# Nanobody replacements at the interface with a PqqD family chaperone

The target was a PqqD family peptide modification chaperone from Niveispirillum sp. SYP-B3756. The site comprised exposed loops and adjoining stretches of strand and helix. All structures and binding outcomes described here were predicted by computation, not measured.

Target sequence: MFLLQTGAIMTITSETRISQASPPPLFSEVDDEVVMLDVISGCYYNLDPVGSDIWKRLQNVMSVGELCAALQRDYNADAETIQHDVIPWLDQMLERDLIIIIN

Starting nanobody: EVQLVESGGGQVETGGSLRLSCQASGSIFLIKAMAWFRQRPGKEREFVATILMETDKTTYGSSVKGRFTISRDNAKSTVYLQMNSLKPEDTAVYYCYARMRGRQSWGQGTQVTVSS

Co-folded model of the target and the binder:
């Protein structure tokens, strides 16, 4: 039997590179919100419009810094607000295995 | 880091059976799930089967349910795919996959060819 362990808490930095898991979960878009099924876990997820936008950008690998800069520009928001909102959202997506870190 | 090595592929006649193996090495204690995917000629990689490490819950793609069985041998850090009642449409490169928190690993693939 494989043993499951939790490692040290992982810190997301501006240099952390991320993308959608590959292959991505099955998904569709309803009224600018993404609905997903992860066939590995069997779980369903729904992203709000901002989360759905971020999800679609992550079809390609981006650093967290690049993502935040693009969002600051596109939503006309300051860096502190973006980082405050985006970092916890990315952590949830990592916990749900919907995105991956690329080394 | 997790490395995956598949073996057991080959050629078999319609109706035959094969057993694929995937041996994991490296940080194997971090693996949350193991799975098999396949890529048929001219098609995208598709889900075949998965096993969750914590619960041993298994799930199968609809085209293989009832014919394929995923299992594991903890002592060898190995996951198997038993493929029975094989059909020509099962011809594909079969890939082993491991999921860790925020990371994933793929094997190099093993060819399965089912002849008429």
């Amino acid at each position: 039997m494989f043993l499951l362990q939790t490692g040290a808490i992982m810190t997301i930095t501006s240099e952390t590179r991320i993308s959608q898991a590959s292959p991505p979960p099955l998904f569709s878009e309803v009224d600018d919100e993404v609905v997903m099924l992860d066939v590995i876990s069997g779980c369903y997820y729904n992203l709000d419009p901002v989360g759905s936008d971020i999800w679609k950008r992550l079809q390609n690998v981006m650093s967290v810094g690049e993502l935040c800069a693009a969002l600051q520009r596109d939503y006309n928001a300051d860096a502190e607000t973006i980082q405050h909102d985006v970092i916890p959202w990315l952590d949830q997506m990592l916990e749900r295995d919907l995105i991956i870190i690329i080394n | 880091e997790v490395q995956l090595v598949e073996s057991g592929g080959g050629q078999v006649e319609t109706g035959g059976s094969l057993r694929l193996s995937c041996q994991a090495s490296g940080s194997i204690f971090l693996i949350k799930a193991m799975a098999w995917f396949r890529q048929r000629p001219g098609k995208e990689r598709e889900f075949v089967a998965t096993i969750l490490m914590e619960t041993d819950k298994t799930t199968y793609g609809s085209s293989v349910k009832g014919r394929f069985t995923i299992s594991r041998d903890n002592a060898k850090s190995t996951v198997y795919l038993q493929m029975n009642s094989l059909k020509p449409e099962d011809t594909a490169v079969y890939y082993c996959y491991a999921r860790m928190r925020g990371r994933q690993s793929w094997g190099q693939g093993t060819q399965v060819t089912v002849s008429s």

Residues were numbered sequentially along each chain, without an antibody numbering scheme. Initially, binder F37, T50, L52, Y97 and R99 surrounded target I40. Binder K32, R99 and R101 paired with acidic target residues, and the CDR3 backbone met the target strand at I101. Each mutant was made from, and compared with, the best design so far.

## The acidic patch and the I40 loop

K32->R in CDR1 left predicted binding essentially unchanged and was not kept. Lysine formed a salt bridge with target D97. Arginine retained it and also reached the side chain and backbone of target E95, without evident benefit.

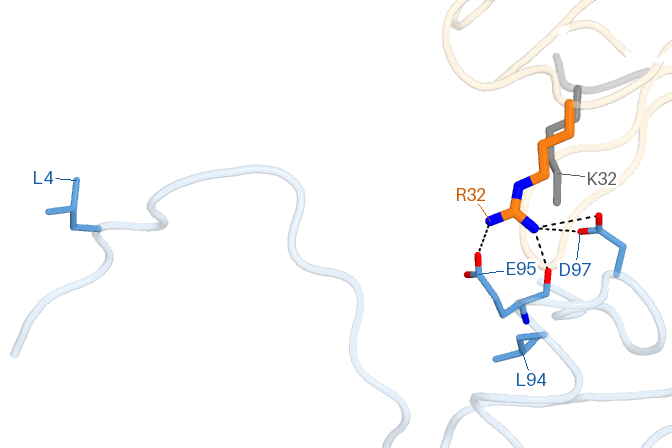
K32->R is shown near target L94, E95 and D97, with the old side chain gray, the new one orange and target residues blue. Dashes in these pictures mark polar contacts in a single prediction; the discussion ignores those that don't recur across predictions.

E54->L + R99->N gave a large predicted loss, and the complex could not be modelled reliably. E54 in CDR2 had no stable contact, whereas R99 in CDR3 paired with target D38 and lay against I40 and D97. Short, neutral asparagine could hardly do the same, although its effect was not isolated.

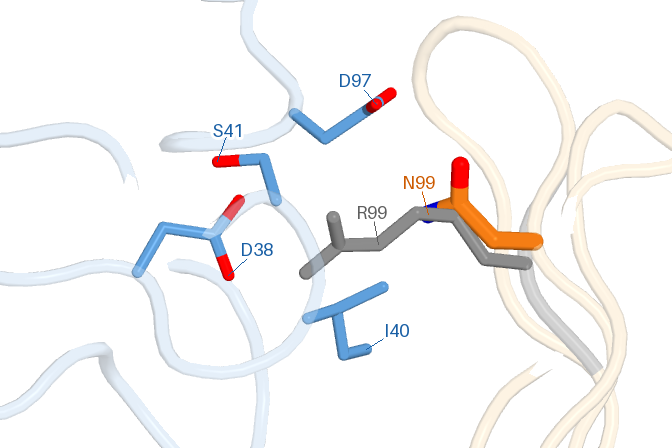
R99->N is shown with target D38, I40, S41 and D97.

The CDR2 mutant T50->A was expected to be a stronger binder and became the best design so far. Alanine still touched target I40. Binder A35 now met I40 too, binder L52 rested against target S41, and binder K57 hydrogen-bonded to the S41 backbone. The smaller side chain probably let the target loop settle more closely.

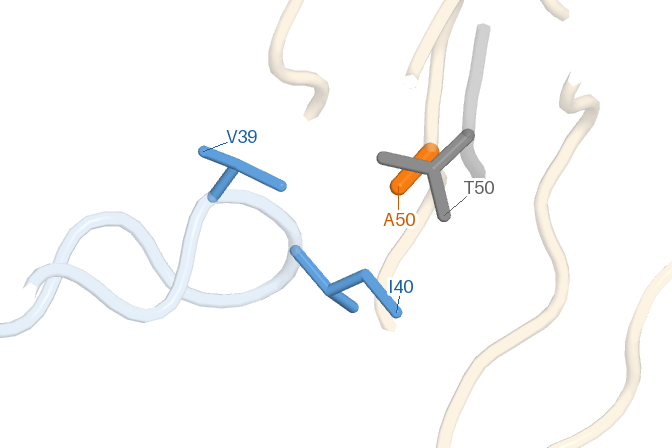
T50->A is shown beside target V39 and I40.

T59->I + R99->Y produced a large predicted loss, with no dependable binding geometry. T59 in CDR2 had hydrogen-bonded to the backbone of target V39 and I40, and R99 had paired with target D38 and D97. Removing either the hydroxyl or the positive charge could have been responsible.

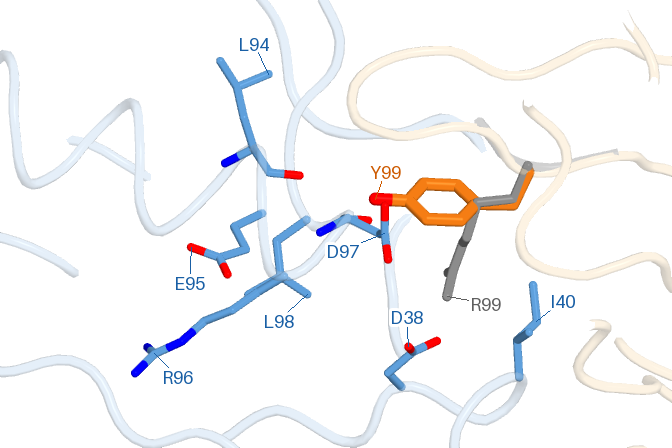
R99->Y is overlaid on the earlier design's pose, near target D38, I40 and D97.

K32->R, now made alongside A50, brought a predicted gain and was carried forward. Lysine already engaged target D97 and the E95 backbone. Arginine added a salt bridge to E95, while binder W106 lost its hydrogen bond to target S22. The broad guanidinium group suits neighbouring carboxylates, but the same contacts had not helped earlier, so the benefit apparently depended on the fit allowed by A50.

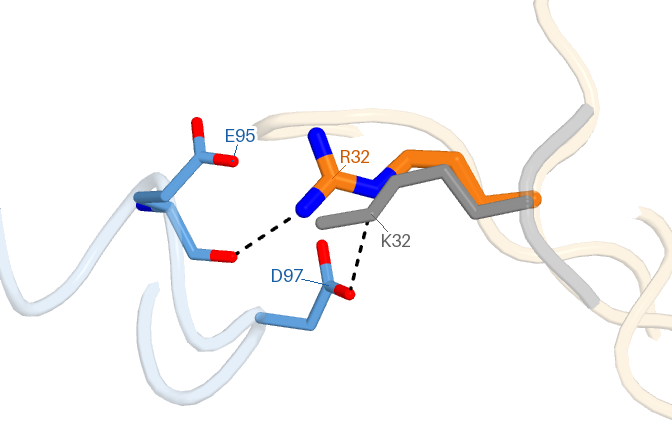
K32->R is shown with target E95 and D97.

## The target strand and the pocket around I40

A50->T + G102->R was expected to be a much weaker binder and could not be placed with confidence. It restored bulk against target I40 and put a long side chain where the CDR3 backbone hydrogen-bonded to target I101. These effects could not be separated.

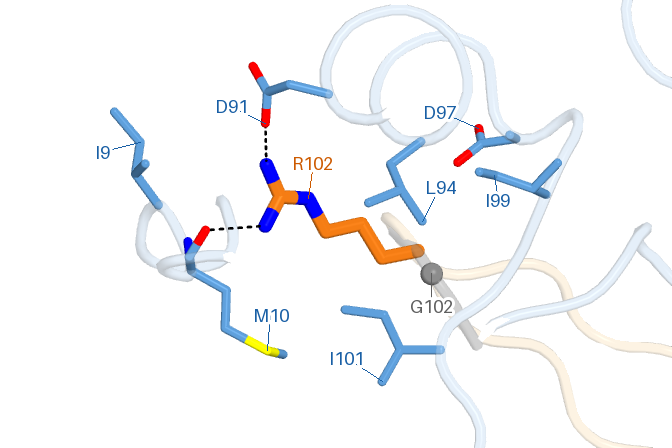
G102->R is shown among target M10, D91, L94 and I101.

A50->T + K57->S resulted in a predicted loss. Threonine still touched target I40, but serine lacked lysine's bond to the backbone of target S41. Binder L52 also left S41, and binder T59 lost its bonds to target V39 and I40, suggesting a looser fit along the loop.

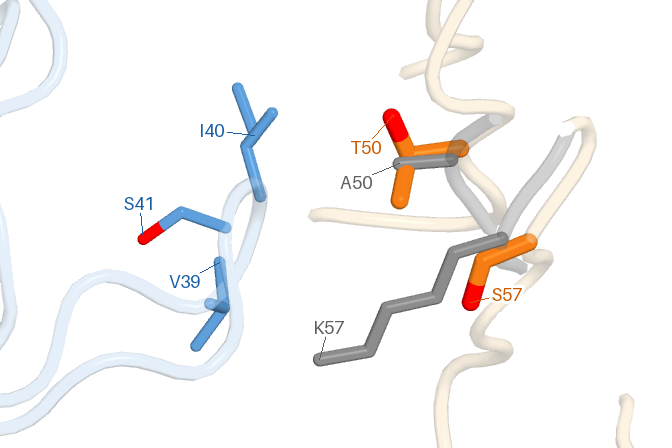
A50->T + K57->S is shown with target V39, I40 and S41.

G102->I alone caused a large predicted loss. Isoleucine preserved the backbone bond to target I101 and added packing against target M10 and L94. However, binder R101 lost its contact with M10 and its salt bridge to target D91, and binder R32 no longer paired with target E95. The new contacts apparently did not compensate for crowding at this position.

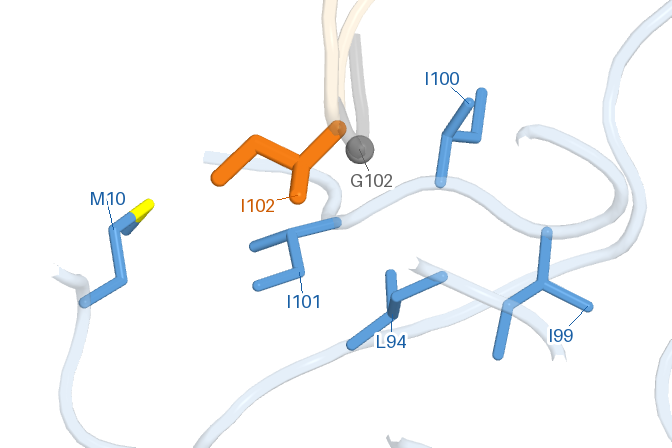
G102->I is shown near target M10, L94 and I101.

With A50->L, the nanobody was expected to be a much weaker binder, and no reliable complex emerged. Alanine had been in direct contact with target I40, so leucine probably filled space that I40 needed. This agreed with the advantage of alanine over threonine.

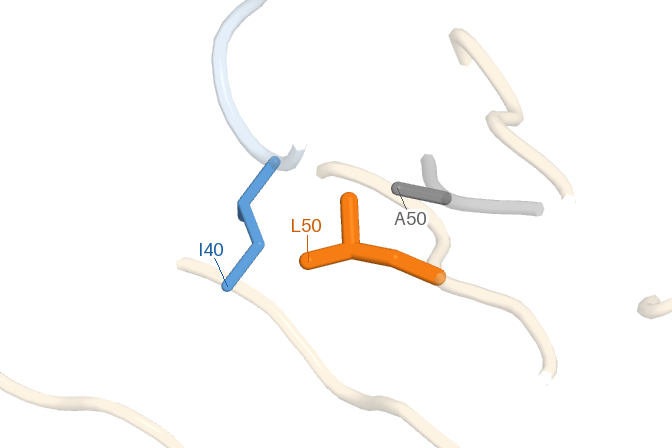
A50->L is shown beside target I40.

## The helical surface and the CDR2 rim

A33->L + R101->F led to a large predicted loss and left the binding geometry uncertain. A33 in CDR1 had only grazed target I40, while R101 in CDR3 had lain against target M10 and L94 and paired with D91 and E95. Phenylalanine could not supply those salt bridges, but leucine might also have crowded I40.

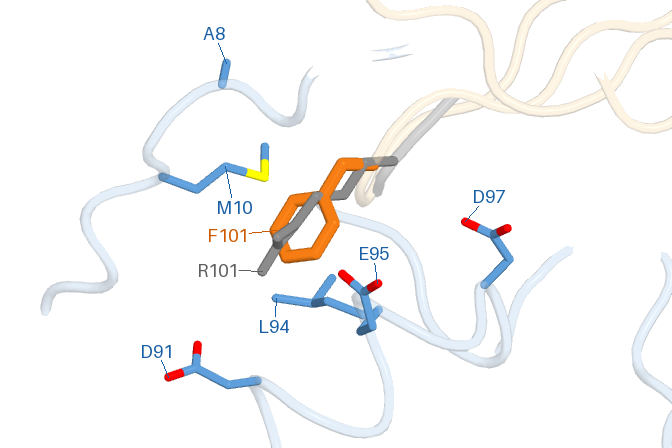
R101->F is shown with target M10, D91, L94 and E95.

K57->S alone made no appreciable predicted difference and was not retained. The hydrogen bond to target S41 disappeared, while binder R103 gained contact with target I101. That bond thus seemed dispensable, which pointed to threonine as the likely source of the loss in A50->T + K57->S.

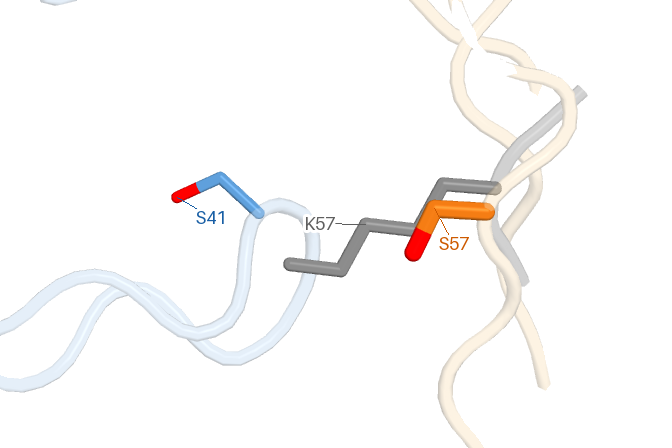
K57->S is shown beside target S41.

For R32->Y + R99->K, the predicted loss was large, and no convincing complex was obtained. Tyrosine removed the charge facing target E95 and D97. Lysine remained positive but lacked arginine's reach and hydrogen-bonding geometry for target D38. Either replacement might have contributed.

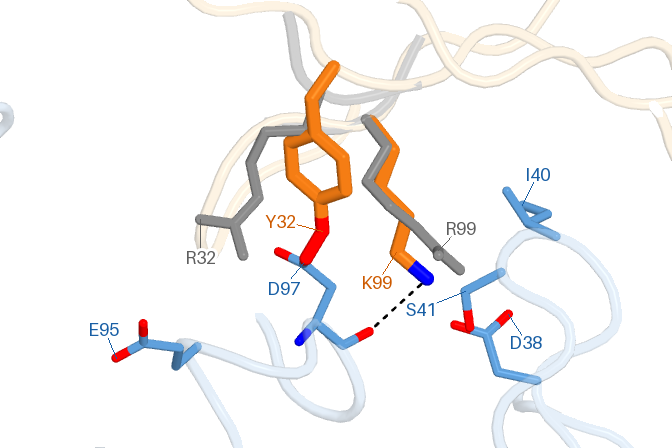
R32->Y + R99->K is shown with target D38, I40, E95 and D97.

## CDR3 along the target strand

L52->I + G102->S was expected to be a much weaker binder. Binder residue 52 shifted its contact from target S41 to I40. Serine kept the backbone bond to target I101 and packed against that residue, but binder R101 lost its packing with target M10 and L94 and its salt bridge to D91. The resemblance to G102->I suggested that even a small side chain fitted poorly, although serine was not tested alone.

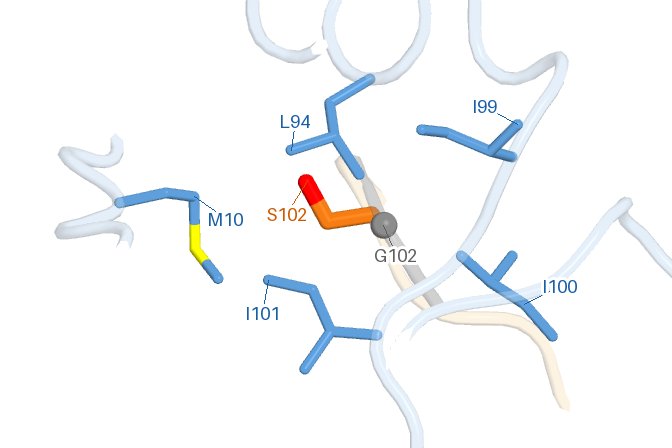
G102->S is shown near target M10, L94 and I101.

R103->Y + Q104->R yielded a predicted gain, and both replacements were carried forward. R103 had hydrogen-bonded to target N103, whereas tyrosine only brushed target I100. Binder residue 104 stayed against I100 but moved its hydrogen bond from the backbone of target S22 to that of D97. Binder R32 also gained packing against D97, and binder R101 bonded to the backbone of target D91. Closer engagement of the acidic patch plausibly explained the gain, which could not be assigned to either replacement alone.

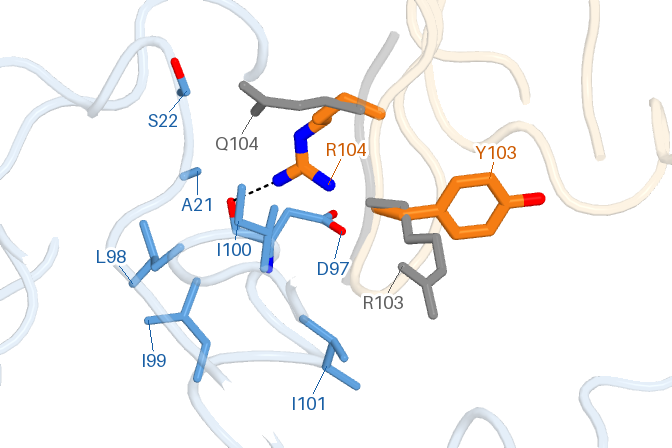
R103->Y + Q104->R is shown with target S22, D97, I100 and I101.

## Peripheral positions and backbone contacts

Repeating K57->S in this background gave neither a predicted gain nor a loss, and lysine stayed. The bond to target S41 was again lost, as was the bond from binder R101 to the backbone of target D91. Neither appeared essential.

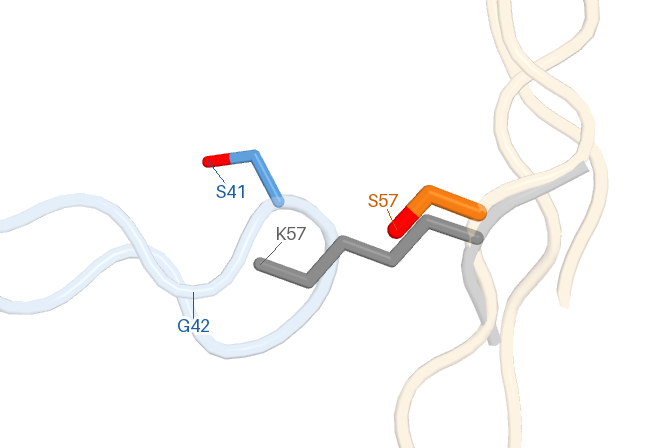
K57->S is shown with target S41 and G42.

The CDR1 mutant I28->V was expected to bind about equally well and was not adopted. Neither side chain made a persistent contact with the target, consistent with a conservative replacement outside the interface.

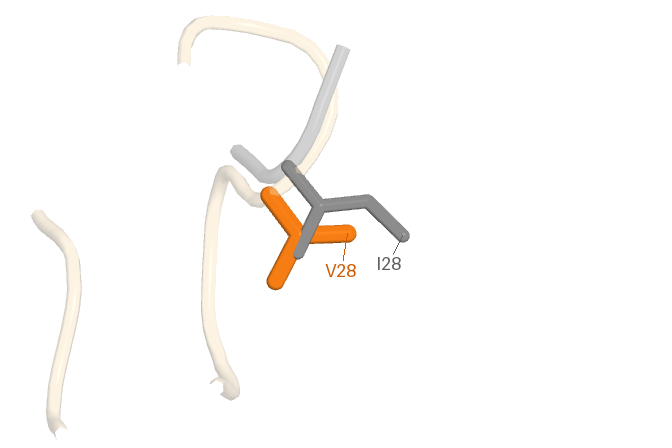
I28->V is shown with no target residue close enough to draw.

T59->I + G102->Y incurred a large predicted loss. Isoleucine touched target I40 but could not reproduce threonine's bonds to the V39 and I40 backbone. Tyrosine kept the backbone bond to target I101, packed against target I9, M10, L94 and I101, and hydrogen-bonded to the M10 backbone. Meanwhile, binder L52 and K57 lost hold of target S41, and binder R32 no longer packed against target D97. The added contacts seemingly came at the expense of the fit elsewhere, through either replacement or both.

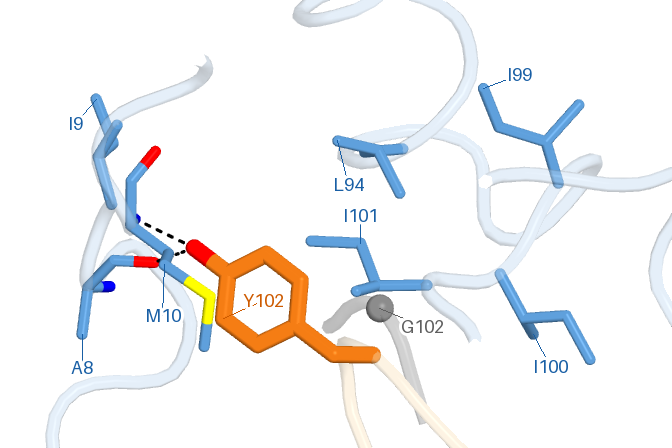
G102->Y is shown among target I9, M10, L94 and I101.

D56->N in CDR2 was predicted to be neutral and was not kept. Neither residue engaged the target steadily, so this negative charge appeared to matter little.

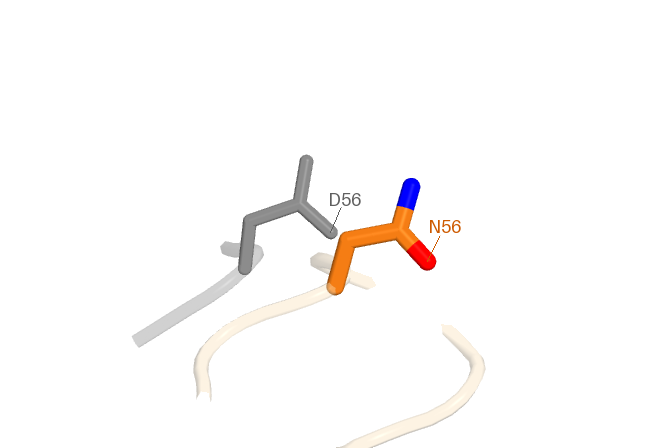
D56->N is shown with no target residue near enough to include.

## The interface as a whole

The best design overall carried K32->R + T50->A + R103->Y + Q104->R. Its interface was modelled with confidence, and it was expected to be a much stronger binder than the starting nanobody.

Final nanobody: EVQLVESGGGQVETGGSLRLSCQASGSIFLIRAMAWFRQRPGKEREFVAAILMETDKTTYGSSVKGRFTISRDNAKSTVYLQMNSLKPEDTAVYYCYARMRGYRSWGQGTQVTVSS

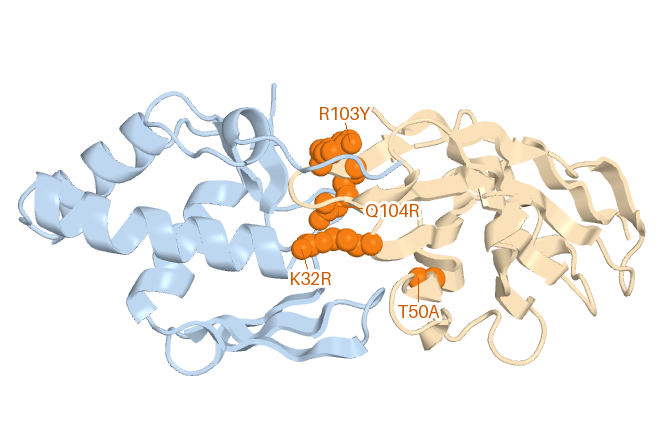
The final complex is shown with the target pale blue, the binder pale orange and the side chains that differ from the start as orange spheres.

The predictions favored a binder that left room for target I40 in a largely hydrophobic pocket. Small alanine suited binder position 50, accompanied by F37, F47, L52 and Y97, while binder W106 covered target P23. These aromatic residues were never varied. The hydroxyl of binder T59 held the target loop's backbone, although its contribution was not isolated.

Against the target's acidic residues, the favored design used arginines: binder R32 for target E95 and D97, R99 for D38, and R101 for D91 and E95. R32 helped only once A50 was present, and every mutant that replaced R99 or R101, always with another replacement, gave a large predicted loss. Along the target strand, the predictions favored glycine at binder position 102, followed by Y103 and R104 as a pair.

Binder positions 28, 56 and 57 tolerated the replacements tried. The predictions argued against enlarging position 50, replacing the salt-bridging arginines, or adding a side chain at position 102, even one that made new contacts with the target.